Mutating a nanobody against a MaoC family dehydratase

The starting design is a 125-residue nanobody, modelled with its binding loops lying along a beta strand of its target, a MaoC family dehydratase.

Target sequence: MKPSRYVEGLPAYYFEDLEIGMFGEYDRHIGQPEVASFAELSGDYNPLHFSKEFATTTVFGEPIVHGMLTASLISTVIGSHMPGPGCIYVRQELRFKAPVKAGDYVTARATVEALDPEKKRVTFNTTCMVGDIVVVEGKAVIQVPSRLPLAAE

Starting nanobody: QVQLQESGGGLVQPGGSLRLSCAASGFTFSDYYISWVRQAPGEGREWVSYINRNGSSTYYADSVKGRFTIARDNVKNTLYLLMDSLKSDDTAVYYCARSEAIVLFRNGPHGLDVWGQGTQVTVSS

Structure prediction before any mutation:
């Protein structure tokens, strides 16, 4: 099986080539440099993510990775792997289930849950995991390029 | 220079065991998912198993669950497939292949960019 096409070297799928149960998956290491870079980019310097002294006063007991940094890997799956380039995020629901610590490997997965052929929209079940522990769950609604009607353009 | 090389195939009786290896060279092994894919005579390729970058997440096709185990050693740059309780239906050429992500639909492989040459596994009495 092949992707529908390649765009700038990335795999891409037309709406019509997606089926329920199809999934994409991507993992990466998230260390202190990644946490620092996310804080610089986002402006989120909450001491919960950096200060051992502050974090010991919280329910977490130690610094944790930004929930939004962890969740950003869902965008990597959807935007770069499946369905890939051309997709437009319509909606993303996120529920943060467990903390992530610097040094963890985080796995993001997006699984096709529902297809809307009228609007060419896909609902994905989206998760992030560390080992067997679900750390983020939720759903994404994505506008996916359609094979039809391309001739009018 | 980027290479994957399978080994450990052979002839085995039904119910037997084999251990396949896949040696990686010319790239940073730990930066990639690695998969086992098999192709039986006259059939399409079937995704058998995959393992993520650090080995914390694995997948097995339904046809091999409970019988096969994938593992990786990122120090030795080697992927393994331990095959137990082999059946005649497991007869195939087994390939290892790498990818930056997994896109899985049914048992069809997607996005595998570098493949080994394959090793033959034959399960016959």
């Amino acid at each position: 099986m092949k992707p529908s096409r390649y765009v700038e070297g990335l795999p891409a799928y037309y709406f019509e080539d997606l089926e329920i149960g199809m999934f994409g998956e991507y993992d990466r290491h998230i260390g202190q440099p990644e946490v620092a870079s996310f804080a610089e980019l986002s402006g989120d310097y909450n001491p919960l993510h950096f200060s051992k002294e502050f974090a010991t006063t919280t329910v977490f007991g130690e610094p944790i990775v930004h929930g939004m940094l962890t969740a950003s890997l869902i965008s990597t799956v959807i935007g770069s792997h499946m369905p890939g380039p051309g997709c437009i995020y319509v909606r993303q629901e996120l529920r943060f289930k467990a903390p992530v610590k610097a040094g963890d490997y985080v796995t993001a997965r997006a699984t096709v849950e529902a297809l809307d052929p009228e609007k060419k929209r896909v609902t994905f079940n989206t998760t992030c995991m560390v080992g067997d522990i679900v750390v983020v769950e939720g759903k994404a609604v994505i506008q996916v390029p359609s094979r039809l009607p391309l001739a009018a353009e | 220079q980027v290479q994957l090389q399978e080994s450990g195939g052979g002839l085995v009786q039904p119910g037997g065991s084999l251990r396949l290896s896949c040696a990686a060279s010319g790239f940073t092994f730990s930066d990639y998912y690695i998969s086992w894919v098999r192709q039986a005579p006259g059939e399409g390729r079937e995704w058998v198993s995959y393992i993520n970058r650090n080995g914390s997440s694995t997948y097995y096709a339904d046809s091999v669950k409970g019988r096969f185990t994938i593992a990786r050693d990122n120090v030795k740059n080697t992927l393994y497939l331990l095959m137990d309780s082999l059946k005649s239906d497991d007869t195939a050429v087994y390939y290892c292949a790498r990818s930056e992500a997994i896109v899985l639909f049914r048992n069809g492989p997607h996005g595998l960019d570098v493949w080994g040459q394959g090793t033959q596994v034959t399960v016959s009495s």

All structures here are computer models, and every effect on binding is predicted from them rather than measured. Residues are numbered sequentially along each chain, not by an antibody scheme.

In the nanobody's third loop, CDR3, I102 and L104 pair backbone to backbone with target E25 and F23. Nearby, binder A101, V103, F105 and H110 rest against the target, and R106 forms a salt bridge with target E19. From CDR1 and CDR2, Y33, Y50, N52 and R53 build a hydrogen-bond network around target E25 and D27. Each trial mutates the template, meaning the best design so far.

1. Is the L104→I variant predicted to be the better binder? No, it is predicted to be far worse. The CDR3 leucine lies against target F23 and shares a backbone hydrogen bond with it. With isoleucine, the nanobody cannot be placed reliably, so there are no new contacts to explain the drop.

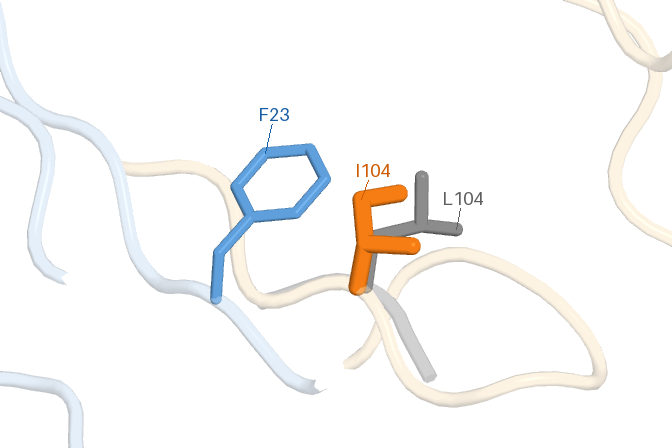
L104→I beside target F23, with the old side chain in gray, the new one in orange and the target in blue. In every panel, a dashed line is a polar contact in that particular model; a bond that most other predictions lack is treated as absent in the text.

2. Does E100→P make a better binder than the template? No, the prediction is a far poorer one. This CDR3 glutamate only grazes target Y26, yet the proline variant has no dependable binding position. Proline restricts the backbone, so it may distort the neighboring stretch that pairs with the target.

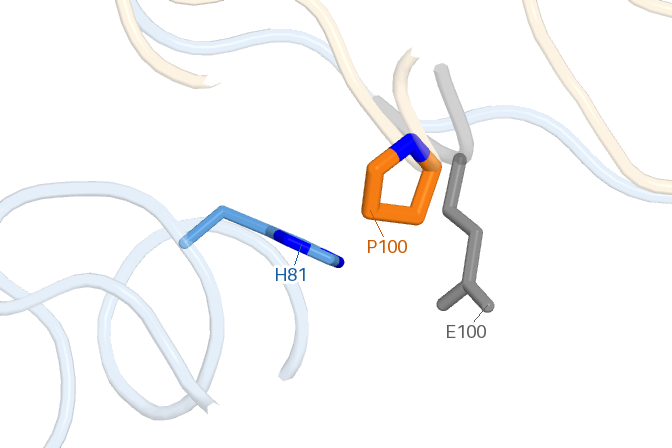
E100→P, shown with target H81.

3. Could F105→P strengthen binding? No, it is predicted to weaken it. Binder F105 sits against target M1, E19 and M22, whereas proline keeps only M22. The salt bridge from binder R106 to target E19 also disappears. Both losses plausibly contribute, and the starting design remains the template.

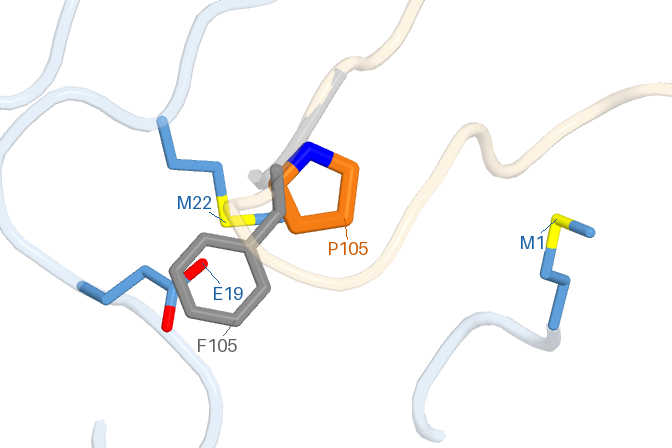
F105→P with target M1, E19 and M22.

4. Is G108→E expected to increase affinity? Yes, an increase is expected, and the mutation joins the template. Neither glycine nor glutamate keeps a lasting contact with the target from this CDR3 position, so the contacts do not explain the gain.

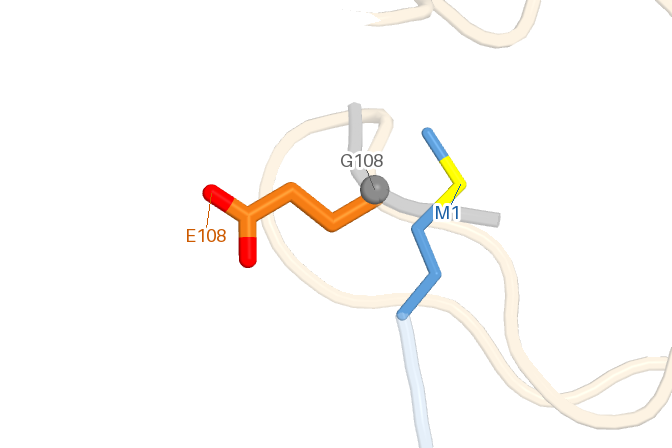
G108→E, shown with target M1.

5. Does the variant with R53→H and N54→L bind less or more tightly? Far less tightly, by prediction. In CDR2, arginine holds target D27 through a salt bridge and hydrogen bonds. Histidine, shorter and mostly uncharged, merely leans on target D27 and Y105, while leucine touches target Y105 as asparagine does. Losing the polar bonds is the likely cause, though the two mutations are not tested apart.

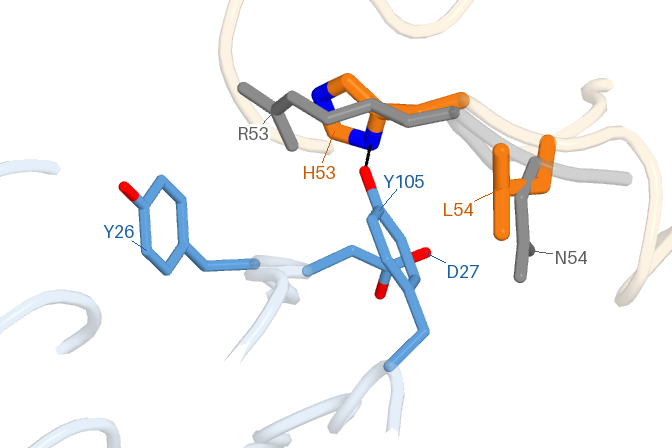
R53→H and N54→L with target Y26, D27 and Y105.

6. Is a variant combining Y33→V, Y50→H, R53→Q and N54→S predicted to bind better? No, far worse. In the template, these residues hydrogen-bond to target E25, D27 and R109 and touch target Y105. The variant yields no trustworthy placement. Removing two tyrosines and a positive charge probably dismantles the polar network, but no single mutation can be blamed.

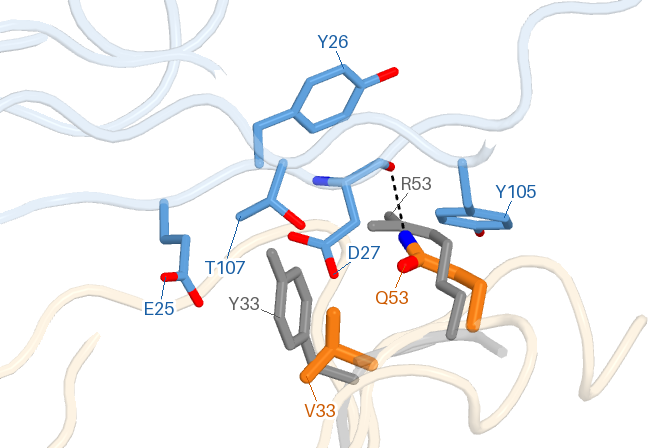
R53→Q and Y33→V with target E25, Y26, D27, Y105 and T107.

7. Do S56→D and S57→G improve on the template? No, the two designs are predicted to be on par, and the template stays. These CDR2 serines only brush target Y105 and T107, respectively, and their replacements make no persistent contact. There seems to be little to lose here.

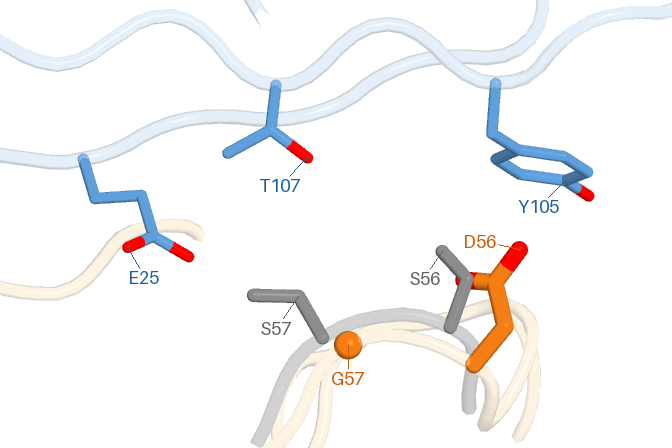
S56→D and S57→G with target E25, Y105 and T107.

8. Could L104→I boost binding now that the template carries E108? No, weaker binding is predicted. This time isoleucine has a modelled position, keeping both the backbone hydrogen bond and the packing with target F23. The contacts therefore leave the loss unexplained.

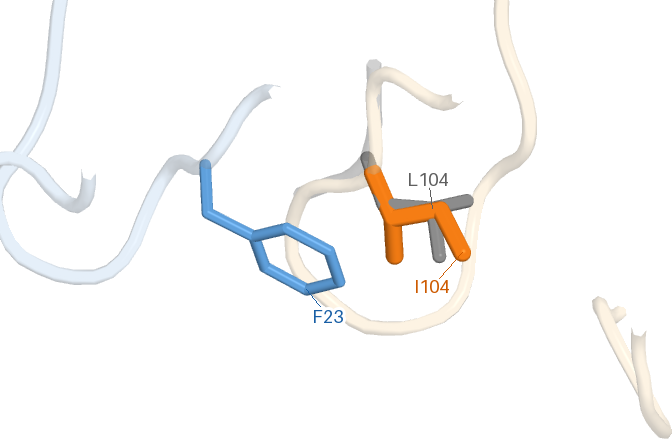
L104→I beside target F23.

9. Are L104→F and R106→K expected to raise affinity? Yes, a rise is expected, and both are carried forward. Phenylalanine keeps leucine's backbone bond and packing with target F23, and its ring may suit that aromatic neighbor. Binder R106 only skims target E19 in this template, and lysine has no regular partner. Elsewhere, binder Y50 stops packing against target E25. Either mutation could account for the gain.

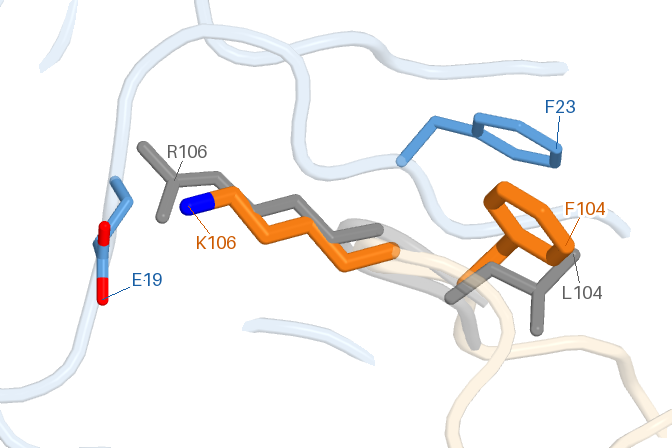
L104→F and R106→K with target E19 and F23.

10. Does V103→L loosen or tighten binding? It loosens it, in the prediction. This CDR3 valine nestles against target Y13 and M82. Leucine keeps both and adds target H81, while binder F105 picks up target G21. The extra contacts bring no benefit, perhaps because the longer side chain fits this spot less comfortably.

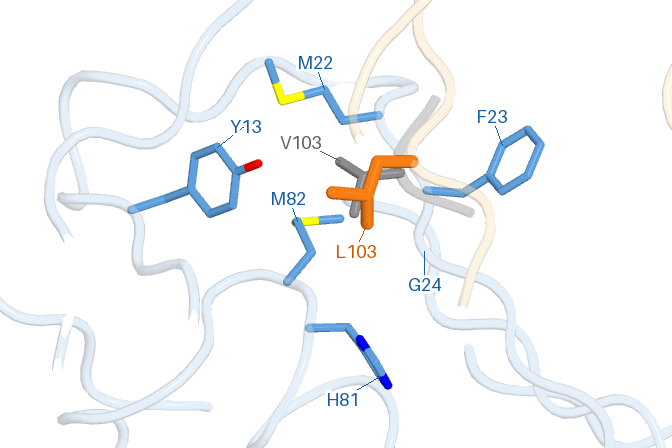
V103→L among target Y13, M22, F23, G24, H81 and M82.

11. Is the variant with Y33→R, R53→Y, A101→G and F105→E predicted to be the better binder? No, it is predicted to be much worse. The original residues span all three loops and engage target E25, Y26, D27, H81, E19 and M22. The variant settles into no convincing arrangement. Disrupted bonds to target D27, or a new negative charge near target E19, could be responsible.

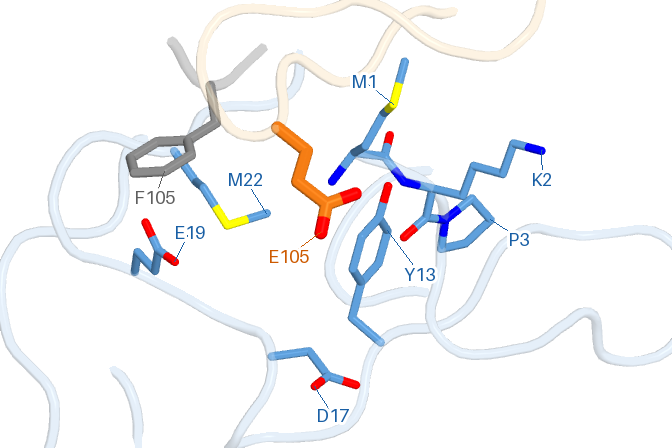
F105→E with target residues including M1, Y13, E19 and M22.

12. Is the F105→G version a better binder than the template? No, it is computed to be poorer. Without the ring, packing against target E19 and M22 dwindles to a light touch, and binder R53 loses a backbone hydrogen bond to target D27. New contacts from binder I102 to target F23 and from binder K106 to target E19 apparently fail to compensate.

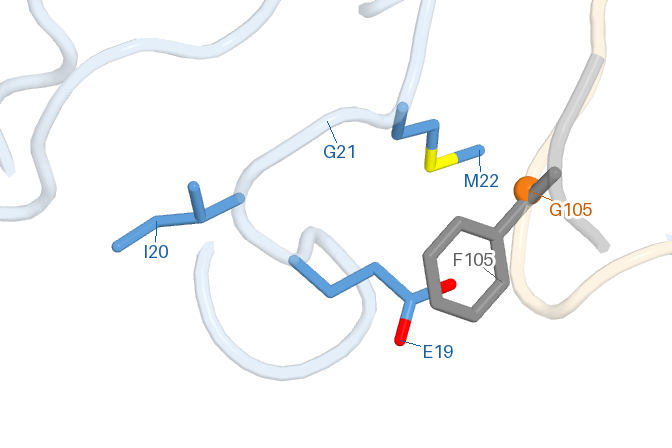
F105→G with target E19, I20, G21 and M22.

13. Could I102→V, F104→I, F105→G and N107→G together boost binding? Yes, stronger binding is predicted, and all four enter the template. V102 and I104 preserve the backbone pairing with target E25 and F23, and valine adds packing against E25. G105 gives up the ring's packing, and both glycines barely reach the target. In CDR2, Y50 regains packing with target E25, while N52 and S57 gain hydrogen bonds to target T107 and E25, respectively. I104 and G105 each fare poorly as single mutations, so their effect seems to depend on the surrounding loop.

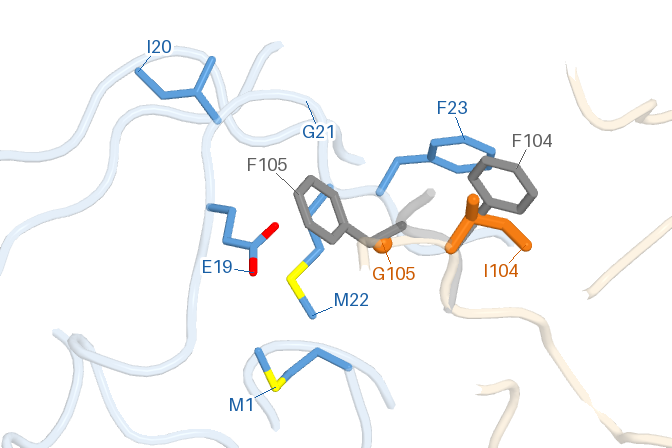
F104→I and F105→G with target M1 and E19 through F23.

14. Is Y33→W expected to increase affinity? No, a large decrease is expected. The CDR1 tyrosine hydrogen-bonds to target E25 and the backbone of D27. Tryptophan still covers that stretch, bonds to D27 and reaches target T107, but it lacks the hydroxyl and loses the E25 bond. Binder S57 and V102 also lose contacts with E25, and binder K106 loses a backbone bond to target M1, suggesting that the bulkier ring shifts the wider interface.

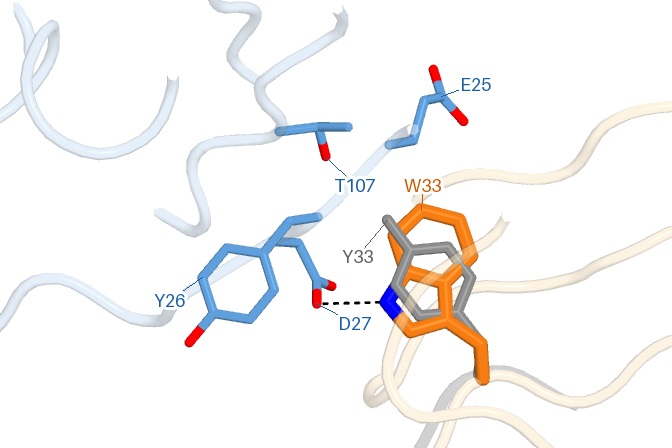
Y33→W with target E25, Y26, D27 and T107.

15. Does the H110→G variant hold the target less or more tightly? More tightly, by prediction, and it becomes the template. The CDR3 histidine lies against target M1, K2, P3 and Y13, hydrogen-bonding to M1 and Y13, whereas glycine hardly touches the target. Binder K106 loses its backbone bond to target M1, but binder V103 and E108 gain backbone bonds to target M1 and K2, and V103 gains packing with target Y13. Removing the side chain may let the target's N-terminus settle along the loop.

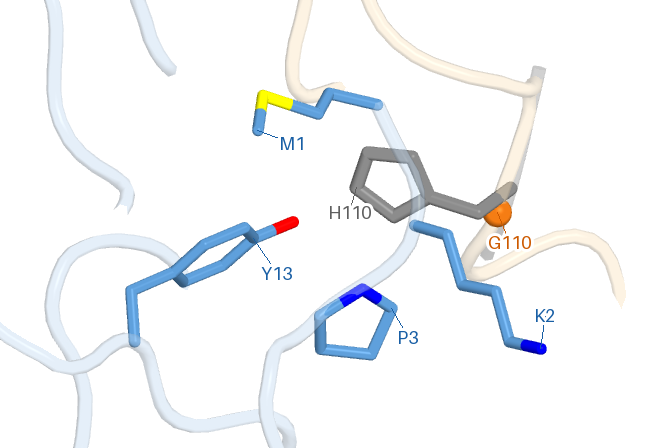
H110→G with target M1, K2, P3 and Y13.

16. Is the A101→Y variant predicted to bind better? No, it is predicted to bind worse. This CDR3 alanine tucks against target Y26 and H81, and tyrosine additionally reaches target P11. However, binder V103 loses its backbone bond to target M1, and binder E108 switches its bond from target K2 to M1. The large ring may disturb how the loop lines up with the N-terminus.

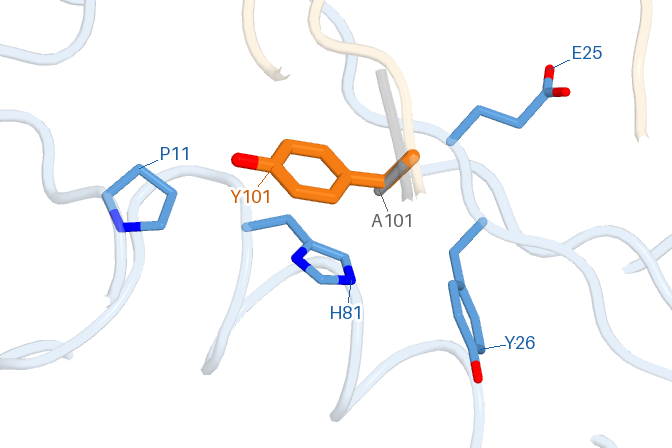
A101→Y with target P11, E25, Y26 and H81.

The best design overall comes from trial 15. It carries I102→V, L104→I, F105→G, R106→K, N107→G, G108→E and H110→G. Its interface is modelled with confidence, and it is predicted to bind far better than the starting nanobody.

Final sequence: QVQLQESGGGLVQPGGSLRLSCAASGFTFSDYYISWVRQAPGEGREWVSYINRNGSSTYYADSVKGRFTIARDNVKNTLYLLMDSLKSDDTAVYYCARSEAVVIGKGEPGGLDVWGQGTQVTVSS

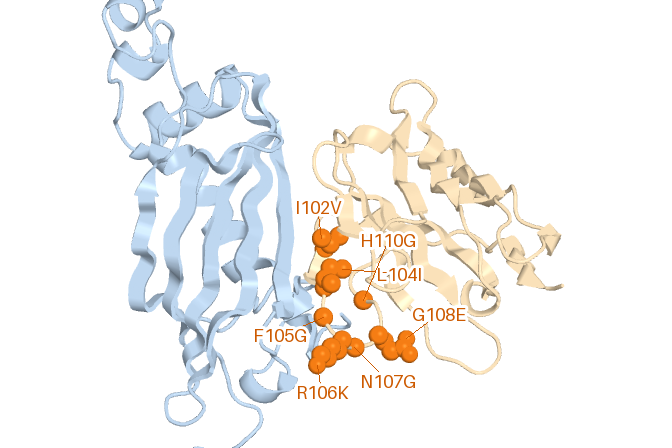
The whole final complex, with the target in pale blue, the binder in pale orange and side chains that differ from the start as orange spheres.

The predictions favor a binder that surrounds target E25 and D27 with polar partners: tyrosines at 33 and 50, asparagine at 52 and positively charged arginine at 53. Every trial that replaces binder Y33 or R53 fares far worse, although only Y33 is tested alone.

In CDR3, they favor backbone pairing from binder positions 102 and 104 to target E25 and F23, and from 103 and 108 to target M1 and K2. Compact hydrophobic side chains suit binder positions 101 to 103, while 104 lays a hydrophobic group against target F23, with the best choice apparently depending on its neighbors. Glycine is favored at 110, but at 105 only alongside other loop mutations.

The changes to avoid in the binder are proline at 100 or 105, extra bulk at 33, 101 or 103, and trading the hydrogen-bond network for more packing.